# Tuning a helical minibinder against a phosphopantetheine-binding protein

The target is a phosphopantetheine-binding protein from Streptomyces. The site is a mostly helical surface where hydrophobic side chains sit among arginines and glutamates, and the binder is a 63-residue, three-helix design. Every structure and effect here comes from computation, with no binding measurements involved.

Target sequence: MDDEPFFRLIIDMLDELQEAPNTVAALSDPVTGPDINLFDAGLLRSLTVVRLLRALEDHFDVRVPVEQYGMEAFFTLRSIREMMMPLLGAGKQADVK

Starting binder: SSPLARAAERILEELQAQKRAGIPPPPERRDEVFVLVAEYFREEGDSDEEARELAAEVLDRLI

This is the structural model for those sequences.
Amino acid sequence: MDDEPFFRLIIDMLDELQEAPNTVAALSDPVTGPDINLFDAGLLRSLTVVRLLRALEDHFDVRVPVEQYGMEAFFTLRSIREMMMPLLGAGKQADVK
Amino acid sequence: SSPLARAAERILEELQAQKRAGIPPPPERRDEVFVLVAEYFREEGDSDEEARELAAEVLDRLI
């Protein structure tokens, strides 16, 4: 999966977790958004990580081994991508010829 | 932002630090965290059943 569609998906998941609309708009900037710290921005907390995990696992039909990564894996869109890529990319047959 | 959310987050962070140090929490401590985290999720608008499921996941996956 390309980074832009993947980041958009995560942004939409984060948006659904927020109480107020439009709190995730800064994440859409392709230059700065992927490196915004989601905990510093108030978009994730230690407790709400479980909601994002559930959304990721339901969407991708995988089990995320969060114990192997720690909370640092959830600090940015980019770190979430790095955590998820091994779970998703191992069987990309169309790209591996 | 609520006092409940702060308490739940602080206790979660303490338990994660204890786990890294090899100190498993006693069973009654886990029960207290479960109740606190389930209450947090109910305050956030989840049903009682969903809040309990989320709290169990927090304990199983993050602690």
């Amino acid at each position: 999966m390309d980074d832009e569609p993947f980041f958009r998906l995560i942004i939409d998941m984060l948006d659904e977790l927020q109480e107020a609309p439009n709190t995730v708009a800064a994440l859409s900037d392709p230059v700065t958004g992927p490196d915004i710290n989601l905990f510093d921005a108030g978009l994730l907390r230690s407790l709400t990580v479980v909601r994002l995990l559930r959304a990721l696992e339901d969407h991708f039909d995988v089990r995320v081994p969060v114990e192997q990564y720690g909370m640092e894996a959830f600090f940015t869109l980019r770190s979430i991508r790095e955590m998820m890529m091994p779970l998703l990319g191992a069987g990309k047959q169309a790209d591996v010829k | 932002s609520s006092p409940l959310a702060r308490a739940a987050e602080r206790i979660l962070e303490e338990l994660q630090a204890q786990k890294r140090a090899g100190i498993p929490p006693p069973p009654e401590r886990r029960d207290e965290v479960f109740v606190l985290v389930a209450e947090y999720f109910r305050e956030e608008g989840d049903s009682d059943e969903e809040a309990r499921e989320l709290a169990a996941e927090v304990l199983d996956r993050l602690i």

Each mutant edits the incumbent, meaning the best binder so far, and is compared with it.

## 1. Positions 8 and 61

The edits are alanine 8 to arginine and arginine 61 to glutamate. Ala8 grazes target Leu47, while Arg61 salt-bridges target Glu57 and hydrogen-bonds to the Val64 backbone. Predicted binding is greatly reduced, with no reliable pose. Putting an acid opposite target Glu57 may be responsible, as may crowding at position 8.

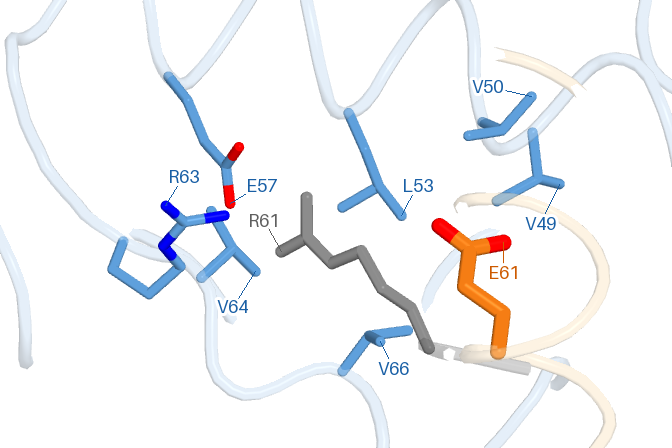
Arginine 61 to glutamate, overlaid on the earlier pose near target Glu57, Arg63 and Val64, with the old side chain gray, the new one orange and target residues blue. Here and below, any dashes link polar atoms that lie close in one sampled model; the description keeps to bonds found in a majority of the models.

## 2. Positions 58 and 62

Helix 3 takes valine 58 to methionine and leucine 62 to phenylalanine, replacing residues that touch target Val50 and Val66, respectively. Predicted binding is improved, and this mutant becomes the incumbent. Met58 stays on Val50, while Phe62 reaches target Val49, Leu53, Val66, Met71 and Phe74. The ring probably fills a hydrophobic pocket better, though neither edit is tested alone.

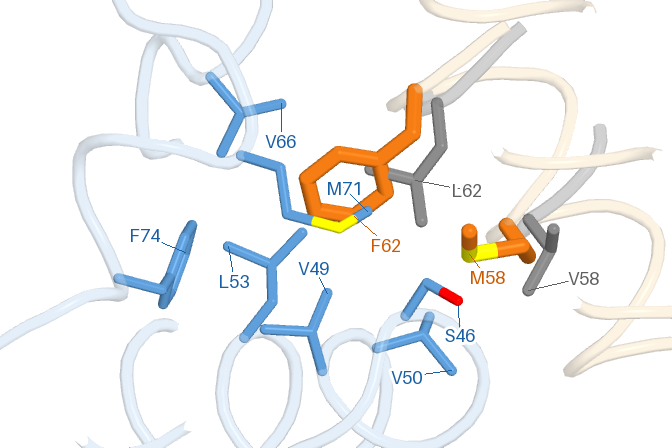
Leucine 62 to phenylalanine and valine 58 to methionine, with target Val50, Val66 and Phe74.

## 3. Positions 54, 57 and 62

This mutant combines leucine 54 to phenylalanine, glutamate 57 to glutamine and phenylalanine 62 to methionine. Binder Leu54 and Glu57 contact target Arg54, and Phe62 occupies the pocket. Predicted binding is sharply reduced. Phe54 adds target Val50, but Gln57 disengages and Met62 reaches only Val50 and Met71. A poorly filled pocket and lost salt bridges to Arg54 are plausible causes.

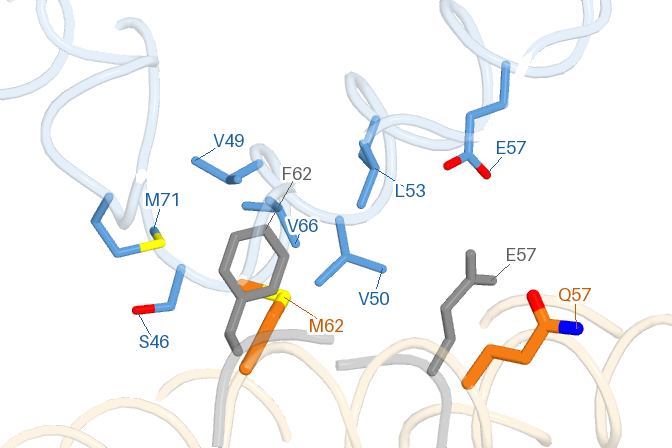
Phenylalanine 62 to methionine and glutamate 57 to glutamine, near target Val50, Leu53 and Met71.

## 4. Positions 12, 41 and 62

Here the edits are leucine 12 to threonine, phenylalanine 41 to isoleucine and phenylalanine 62 to tyrosine. Leu12 touches target Leu47, Phe41 covers Val50 and Arg51, and Phe62 fills the pocket. Predicted binding is greatly reduced. No dependable pose emerges, perhaps because hydrophobic contacts on all three helices are disturbed together.

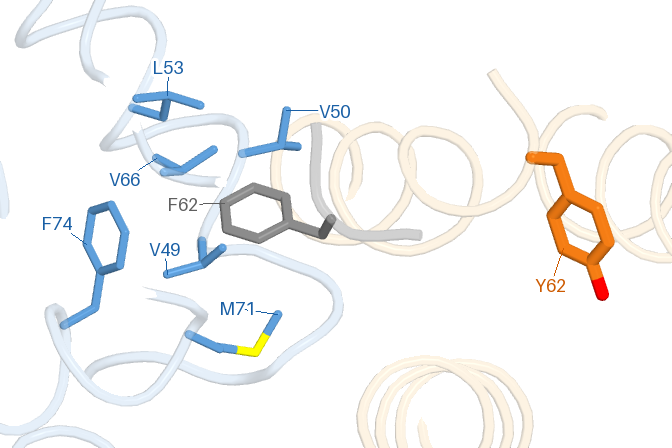
Phenylalanine 62 to tyrosine, overlaid on the earlier pose among target Val49, Val66 and Phe74.

## 5. Positions 9 and 57

Changing glutamate 9 to tyrosine and glutamate 57 to tyrosine replaces salt-bridge partners of target Arg45 and Arg54. Predicted binding is reduced. Tyr9 lies against target Ser46 and Met71, and Tyr57 hydrogen-bonds to target Glu57. Binder positions 9 and 12 both lose target Leu47, suggesting that helix 1 sits less well.

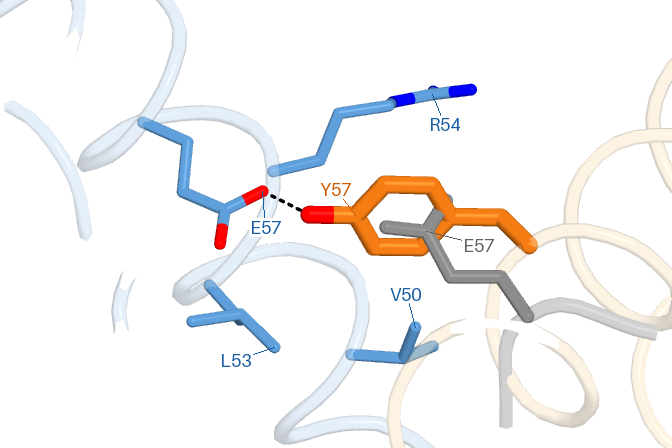
Glutamate 57 to tyrosine, beside target Val50, Leu53, Arg54 and Glu57.

## 6. Positions 40, 41 and 57

The edits are tyrosine 40 to phenylalanine, phenylalanine 41 to leucine and glutamate 57 to glutamine. Tyr40 rests on target Leu47, and the other two on Val50 and nearby arginines. The result is reduced predicted binding. Phe40 adds target Arg45 and Thr48, but Leu41 and Gln57 only skim the surface, so looser packing around Val50 may outweigh that gain.

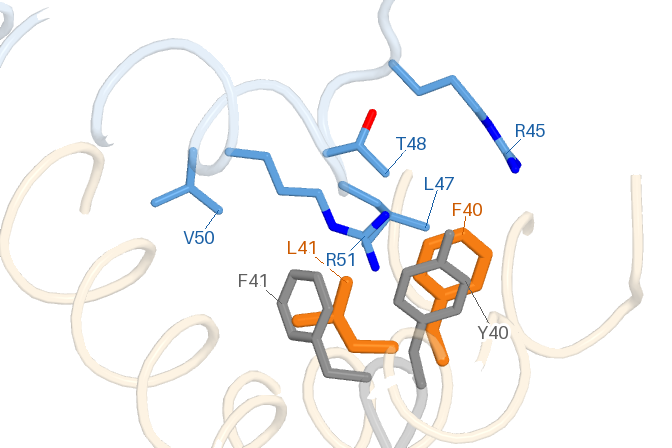
Tyrosine 40 to phenylalanine and phenylalanine 41 to leucine, with target Leu47, Val50 and Arg51.

## 7. Positions 10 and 12

Helix 1 takes arginine 10 to alanine and leucine 12 to isoleucine. Arg10 has no lasting target contact, and Leu12 touches target Leu47. Predicted binding is improved, so both edits carry forward. Ala10 remains out of contact and Ile12 still meets Leu47, leaving the gain unexplained by these contacts.

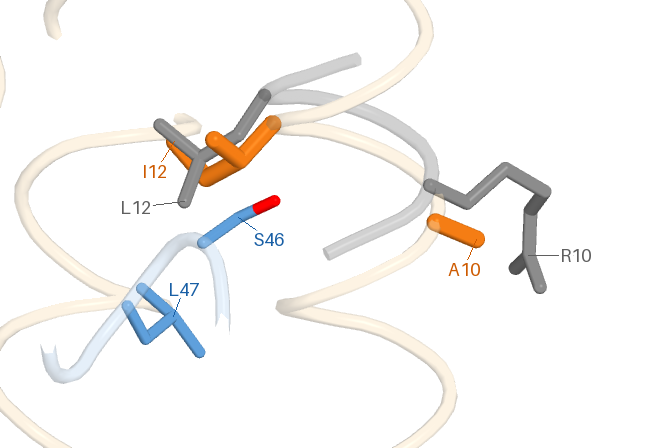
Leucine 12 to isoleucine and arginine 10 to alanine, with target Ser46 and Leu47.

## 8. Positions 8 and 9

This mutant pairs alanine 8 to leucine with glutamate 9 to tyrosine. Ala8 brushes target Leu47, while Glu9 salt-bridges Arg45 and hydrogen-bonds to the Ser46 and Leu47 backbone. Predicted binding is greatly reduced, and the pose is uncertain. Extra bulk at position 8 may be hard to accommodate, especially without those hydrogen bonds.

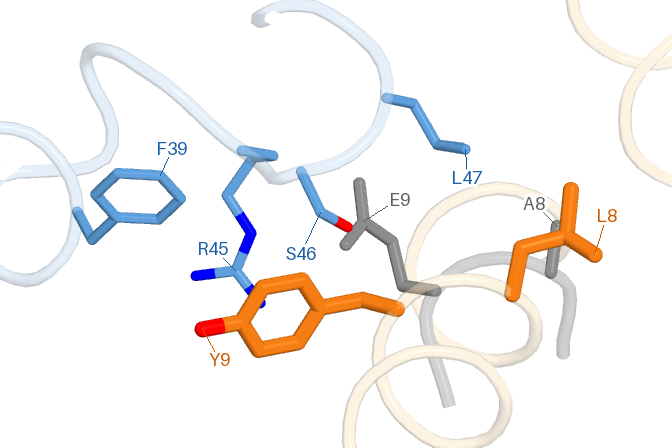
Glutamate 9 to tyrosine and alanine 8 to leucine, near target Arg45, Ser46 and Leu47.

## 9. Positions 53 and 62

The edits are glutamate 53 to valine, at a glancing contact with target Arg54, and phenylalanine 62 to tyrosine, in the pocket. Predicted binding is sharply reduced. Val53 stays marginal, while Tyr62 loses target Leu53 and Phe74. The pocket probably tolerates a polar hydroxyl poorly, although valine's low helix propensity could contribute.

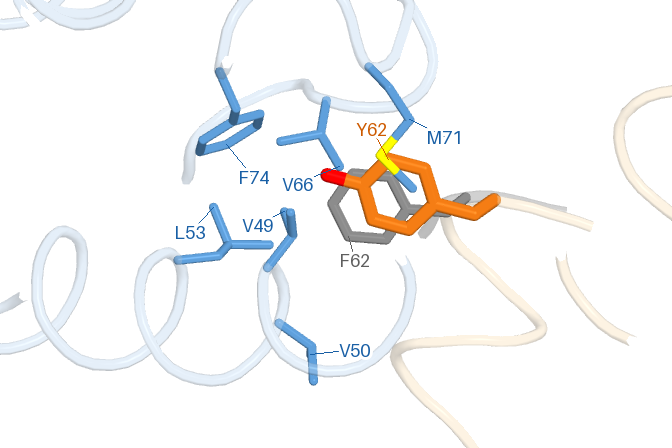
Phenylalanine 62 to tyrosine, among target Leu53, Val66, Met71 and Phe74.

## 10. Positions 44 and 54

Next come glutamate 44 to glutamine and leucine 54 to lysine. Glu44 grazes target Arg45 and Arg51, and Leu54 lies along Arg54. Predicted binding is reduced by a wide margin. Lys54 brings positive charge near target Arg51, which loses its salt bridge to binder Asp46, pointing to repulsion as a likely cause.

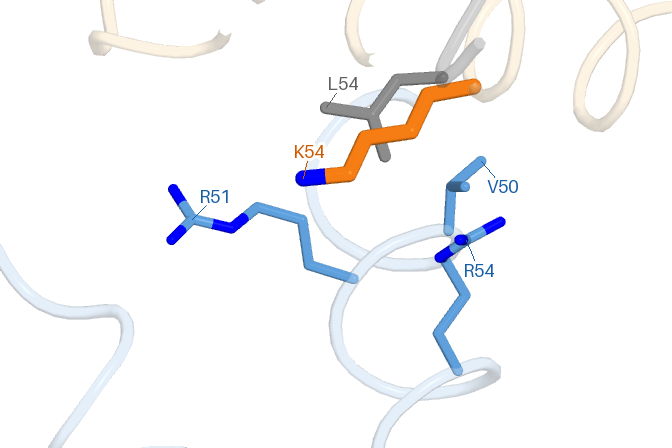
Leucine 54 to lysine, beside target Val50, Arg51 and Arg54.

## 11. Positions 58 and 61

Helix 3 takes methionine 58 to histidine and arginine 61 to leucine. In this incumbent, Met58 lightly touches the target's Val50 region, and Arg61 bonds to target Glu57 and Val64. Predicted binding is greatly reduced. The binder shifts, with His58 on target Val50 and Leu53 and Leu61 on Val66. Leucine cannot make arginine's polar contacts, which may help fix the pose.

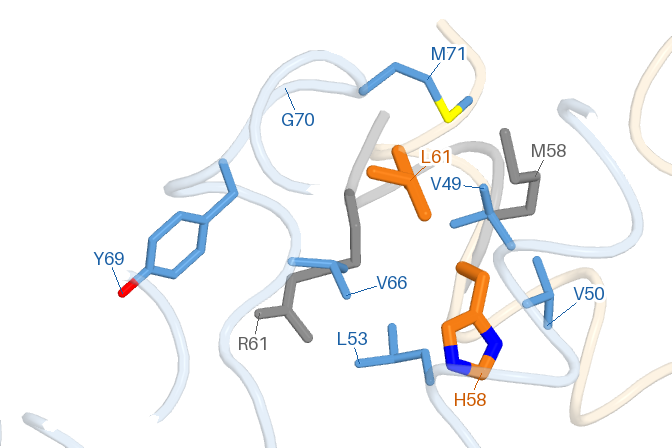
Arginine 61 to leucine and methionine 58 to histidine near target Val50, Leu53 and Val66, with the old binder overlaid on the new pose.

## 12. Positions 9 and 44

The edits are glutamate 9 to aspartate and glutamate 44 to valine. Glu9 holds target Arg45 through Leu47, whereas Glu44 only skims Arg45 and Arg51. Predicted binding is reduced. Asp9 keeps the salt bridge but loses the Ser46 backbone bond, and Val44 grazes Arg51. Shorter reach or lost negative charge could explain it.

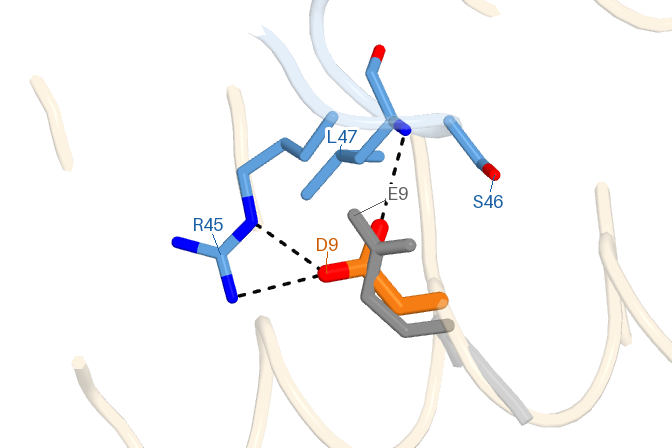
Glutamate 9 to aspartate, with target Arg45, Ser46 and Leu47.

## 13. Positions 9 and 13

This mutant combines glutamate 9 to asparagine with glutamate 13 to aspartate. Glu9 pairs with target Arg45, and Glu13 brushes Ser46. Predicted binding is essentially unchanged, so the incumbent stays. Asn9 keeps a bond to the target's Leu47 backbone, while Asp13 salt-bridges Arg45 and hydrogen-bonds to Ser46, possibly compensating for Glu9.

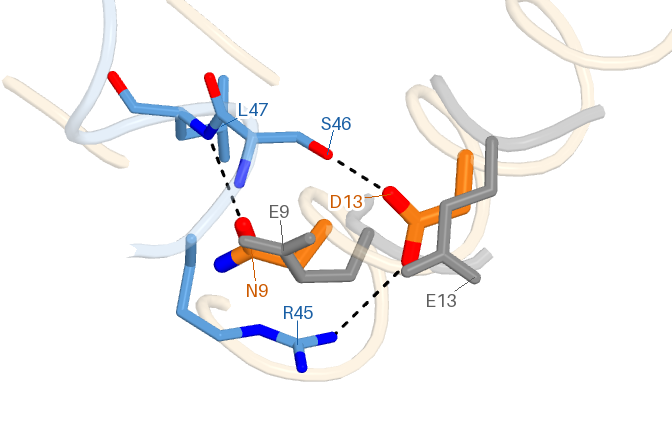
Glutamate 9 to asparagine and glutamate 13 to aspartate, beside target Arg45, Ser46 and Leu47.

## 14. Positions 8, 44 and 54

The edits are alanine 8 to glycine, glutamate 44 to tryptophan and leucine 54 to alanine. Ala8 and Glu44 hardly reach the target, while Leu54 rests on its Arg54. Predicted binding is severely reduced, with no trustworthy pose. A floppier helix, a bulky ring and lost packing are all possible causes.

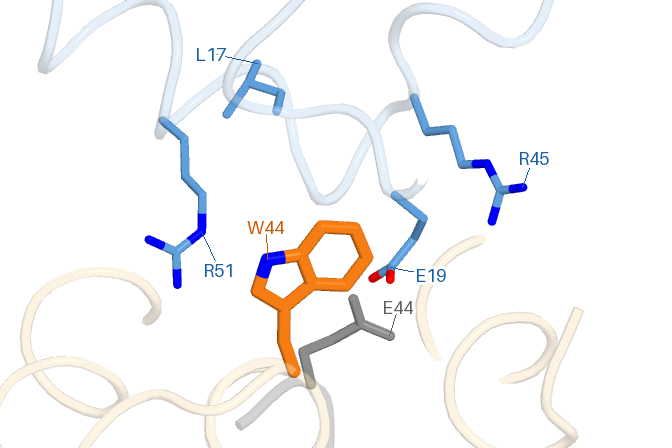
Glutamate 44 to tryptophan, near target Glu19, Arg45 and Arg51.

## 15. Positions 9 and 58

Here glutamate 9 to asparagine accompanies methionine 58 to leucine. Glu9 bonds to target Arg45 through Leu47, and Met58 skims Leu47 and Val50. With predicted binding about unchanged, neither edit is kept. Asn9 retains the backbone bonds and Leu58 settles against Leu47 and Val50, suggesting that the salt bridge is dispensable here.

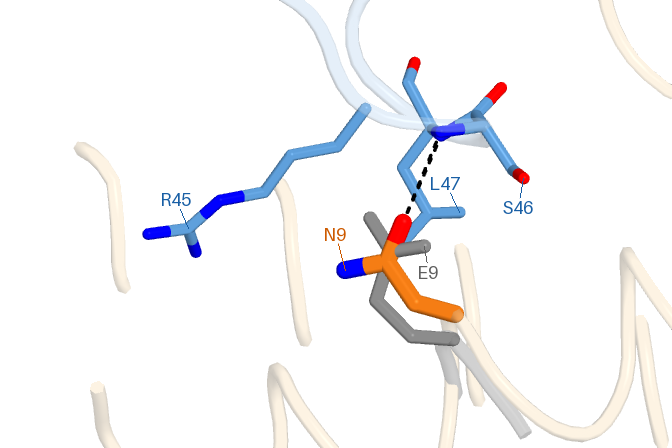
Glutamate 9 to asparagine, with target Arg45, Ser46 and Leu47.

## 16. Positions 37, 46 and 61

The edits are valine 37 to proline, aspartate 46 to tyrosine and arginine 61 to lysine. The old residues contact target Leu47, Arg51 and Glu57, respectively. Predicted binding is greatly reduced. Tyr46 loses the loop's salt bridge, and Lys61 keeps its own but loses the bond to target Val64. Pro37 still touches Leu47 but may distort helix 2, so all three could contribute.

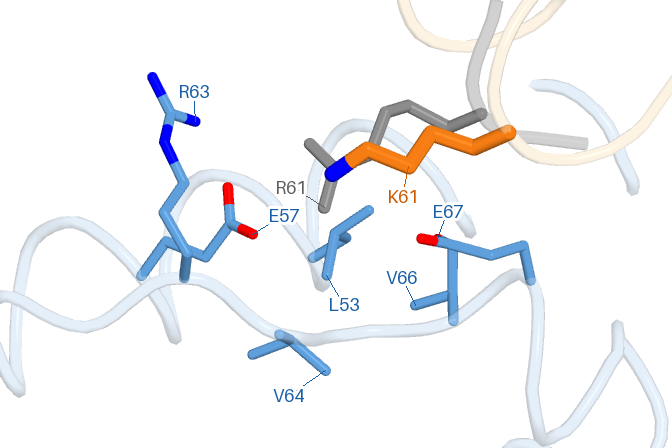
Arginine 61 to lysine, near target Glu57, Arg63 and Val64.

## 17. Positions 9, 13 and 57

This mutant combines glutamate 9 to tyrosine, glutamate 13 to aspartate and glutamate 57 to isoleucine. Glu9 holds target Arg45 through Leu47, and Glu13 grazes Ser46. Binder Glu57 salt-bridges target Arg54 but lies near target Glu57. Predicted binding is improved, and all three edits are kept.

Tyr9 lies across target Arg45 through Leu47, and Asp13 hydrogen-bonds to Ser46. Ile57 covers target Val50 and Arg54, while binder Glu53 picks up a salt bridge to Arg54. Relief of repulsion may help, and mutants 5 and 8 suggest that Tyr9 depends on its companion edits.

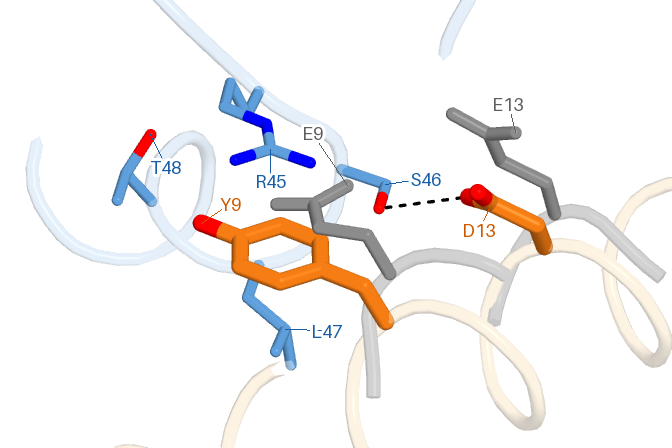
Glutamate 9 to tyrosine and glutamate 13 to aspartate, with target Arg45 through Thr48.

## 18. Positions 6, 20 and 60

The edits are arginine 6 to glutamate, arginine 20 to alanine and aspartate 60 to asparagine. Only Arg20 has a persistent contact, a salt bridge to target Glu72. Predicted binding is reduced. None of the new residues engages the target, and binder Arg61 leaves target Leu53. The lost bridge is the simplest explanation, though it is not isolated.

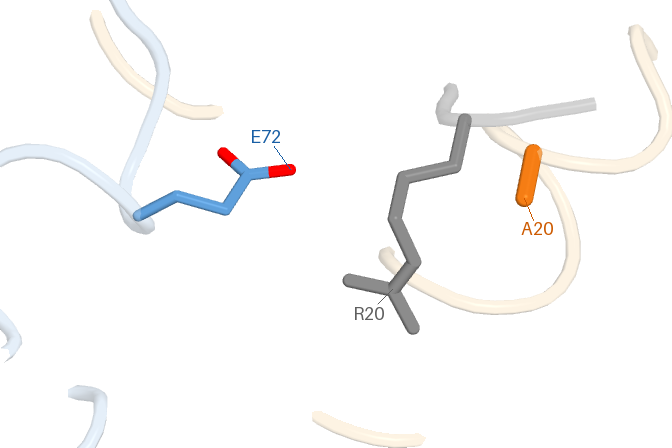
Arginine 20 to alanine, opposite target Glu72.

## What this target wants

The best design is mutant 17, which also carries the edits of mutants 2 and 7. Its predicted binding is greatly improved over the start, and its interface is modelled with confidence.

Final binder: SSPLARAAYAIIDELQAQKRAGIPPPPERRDEVFVLVAEYFREEGDSDEEARELAAIMLDRFI

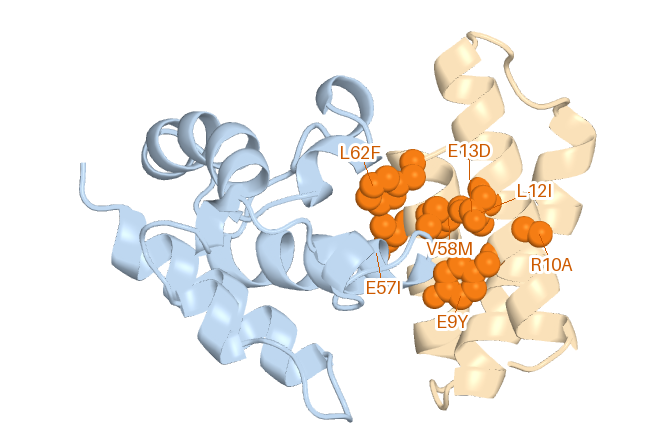
The final complex, with the target pale blue, the binder pale orange and side chains that differ from the start as orange spheres.

The predictions favor a hydrophobic center. Binder Phe62 fills the pocket around target Val66, Met71 and Phe74, while binder Ile12, Val37, Tyr40, Phe41, Leu54, Ile57 and Met58 cover target Leu47 and Val50. Binder position 9 accepts tyrosine or asparagine in suitable combinations.

Around that center they favor complementary polar groups: binder Arg61 for target Glu57 and the Val64 backbone, Arg20 for target Glu72, Asp13 for target Ser46, and acids at 46, 50 and 53 for target Arg51 and Arg54.

Every mutant combines edits, so individual warnings are inferences. Still, the predictions argue against tyrosine or methionine at binder position 62, positive charge at 54, smaller residues at 41, proline within helix 2, and replacing Ala8 or Arg61.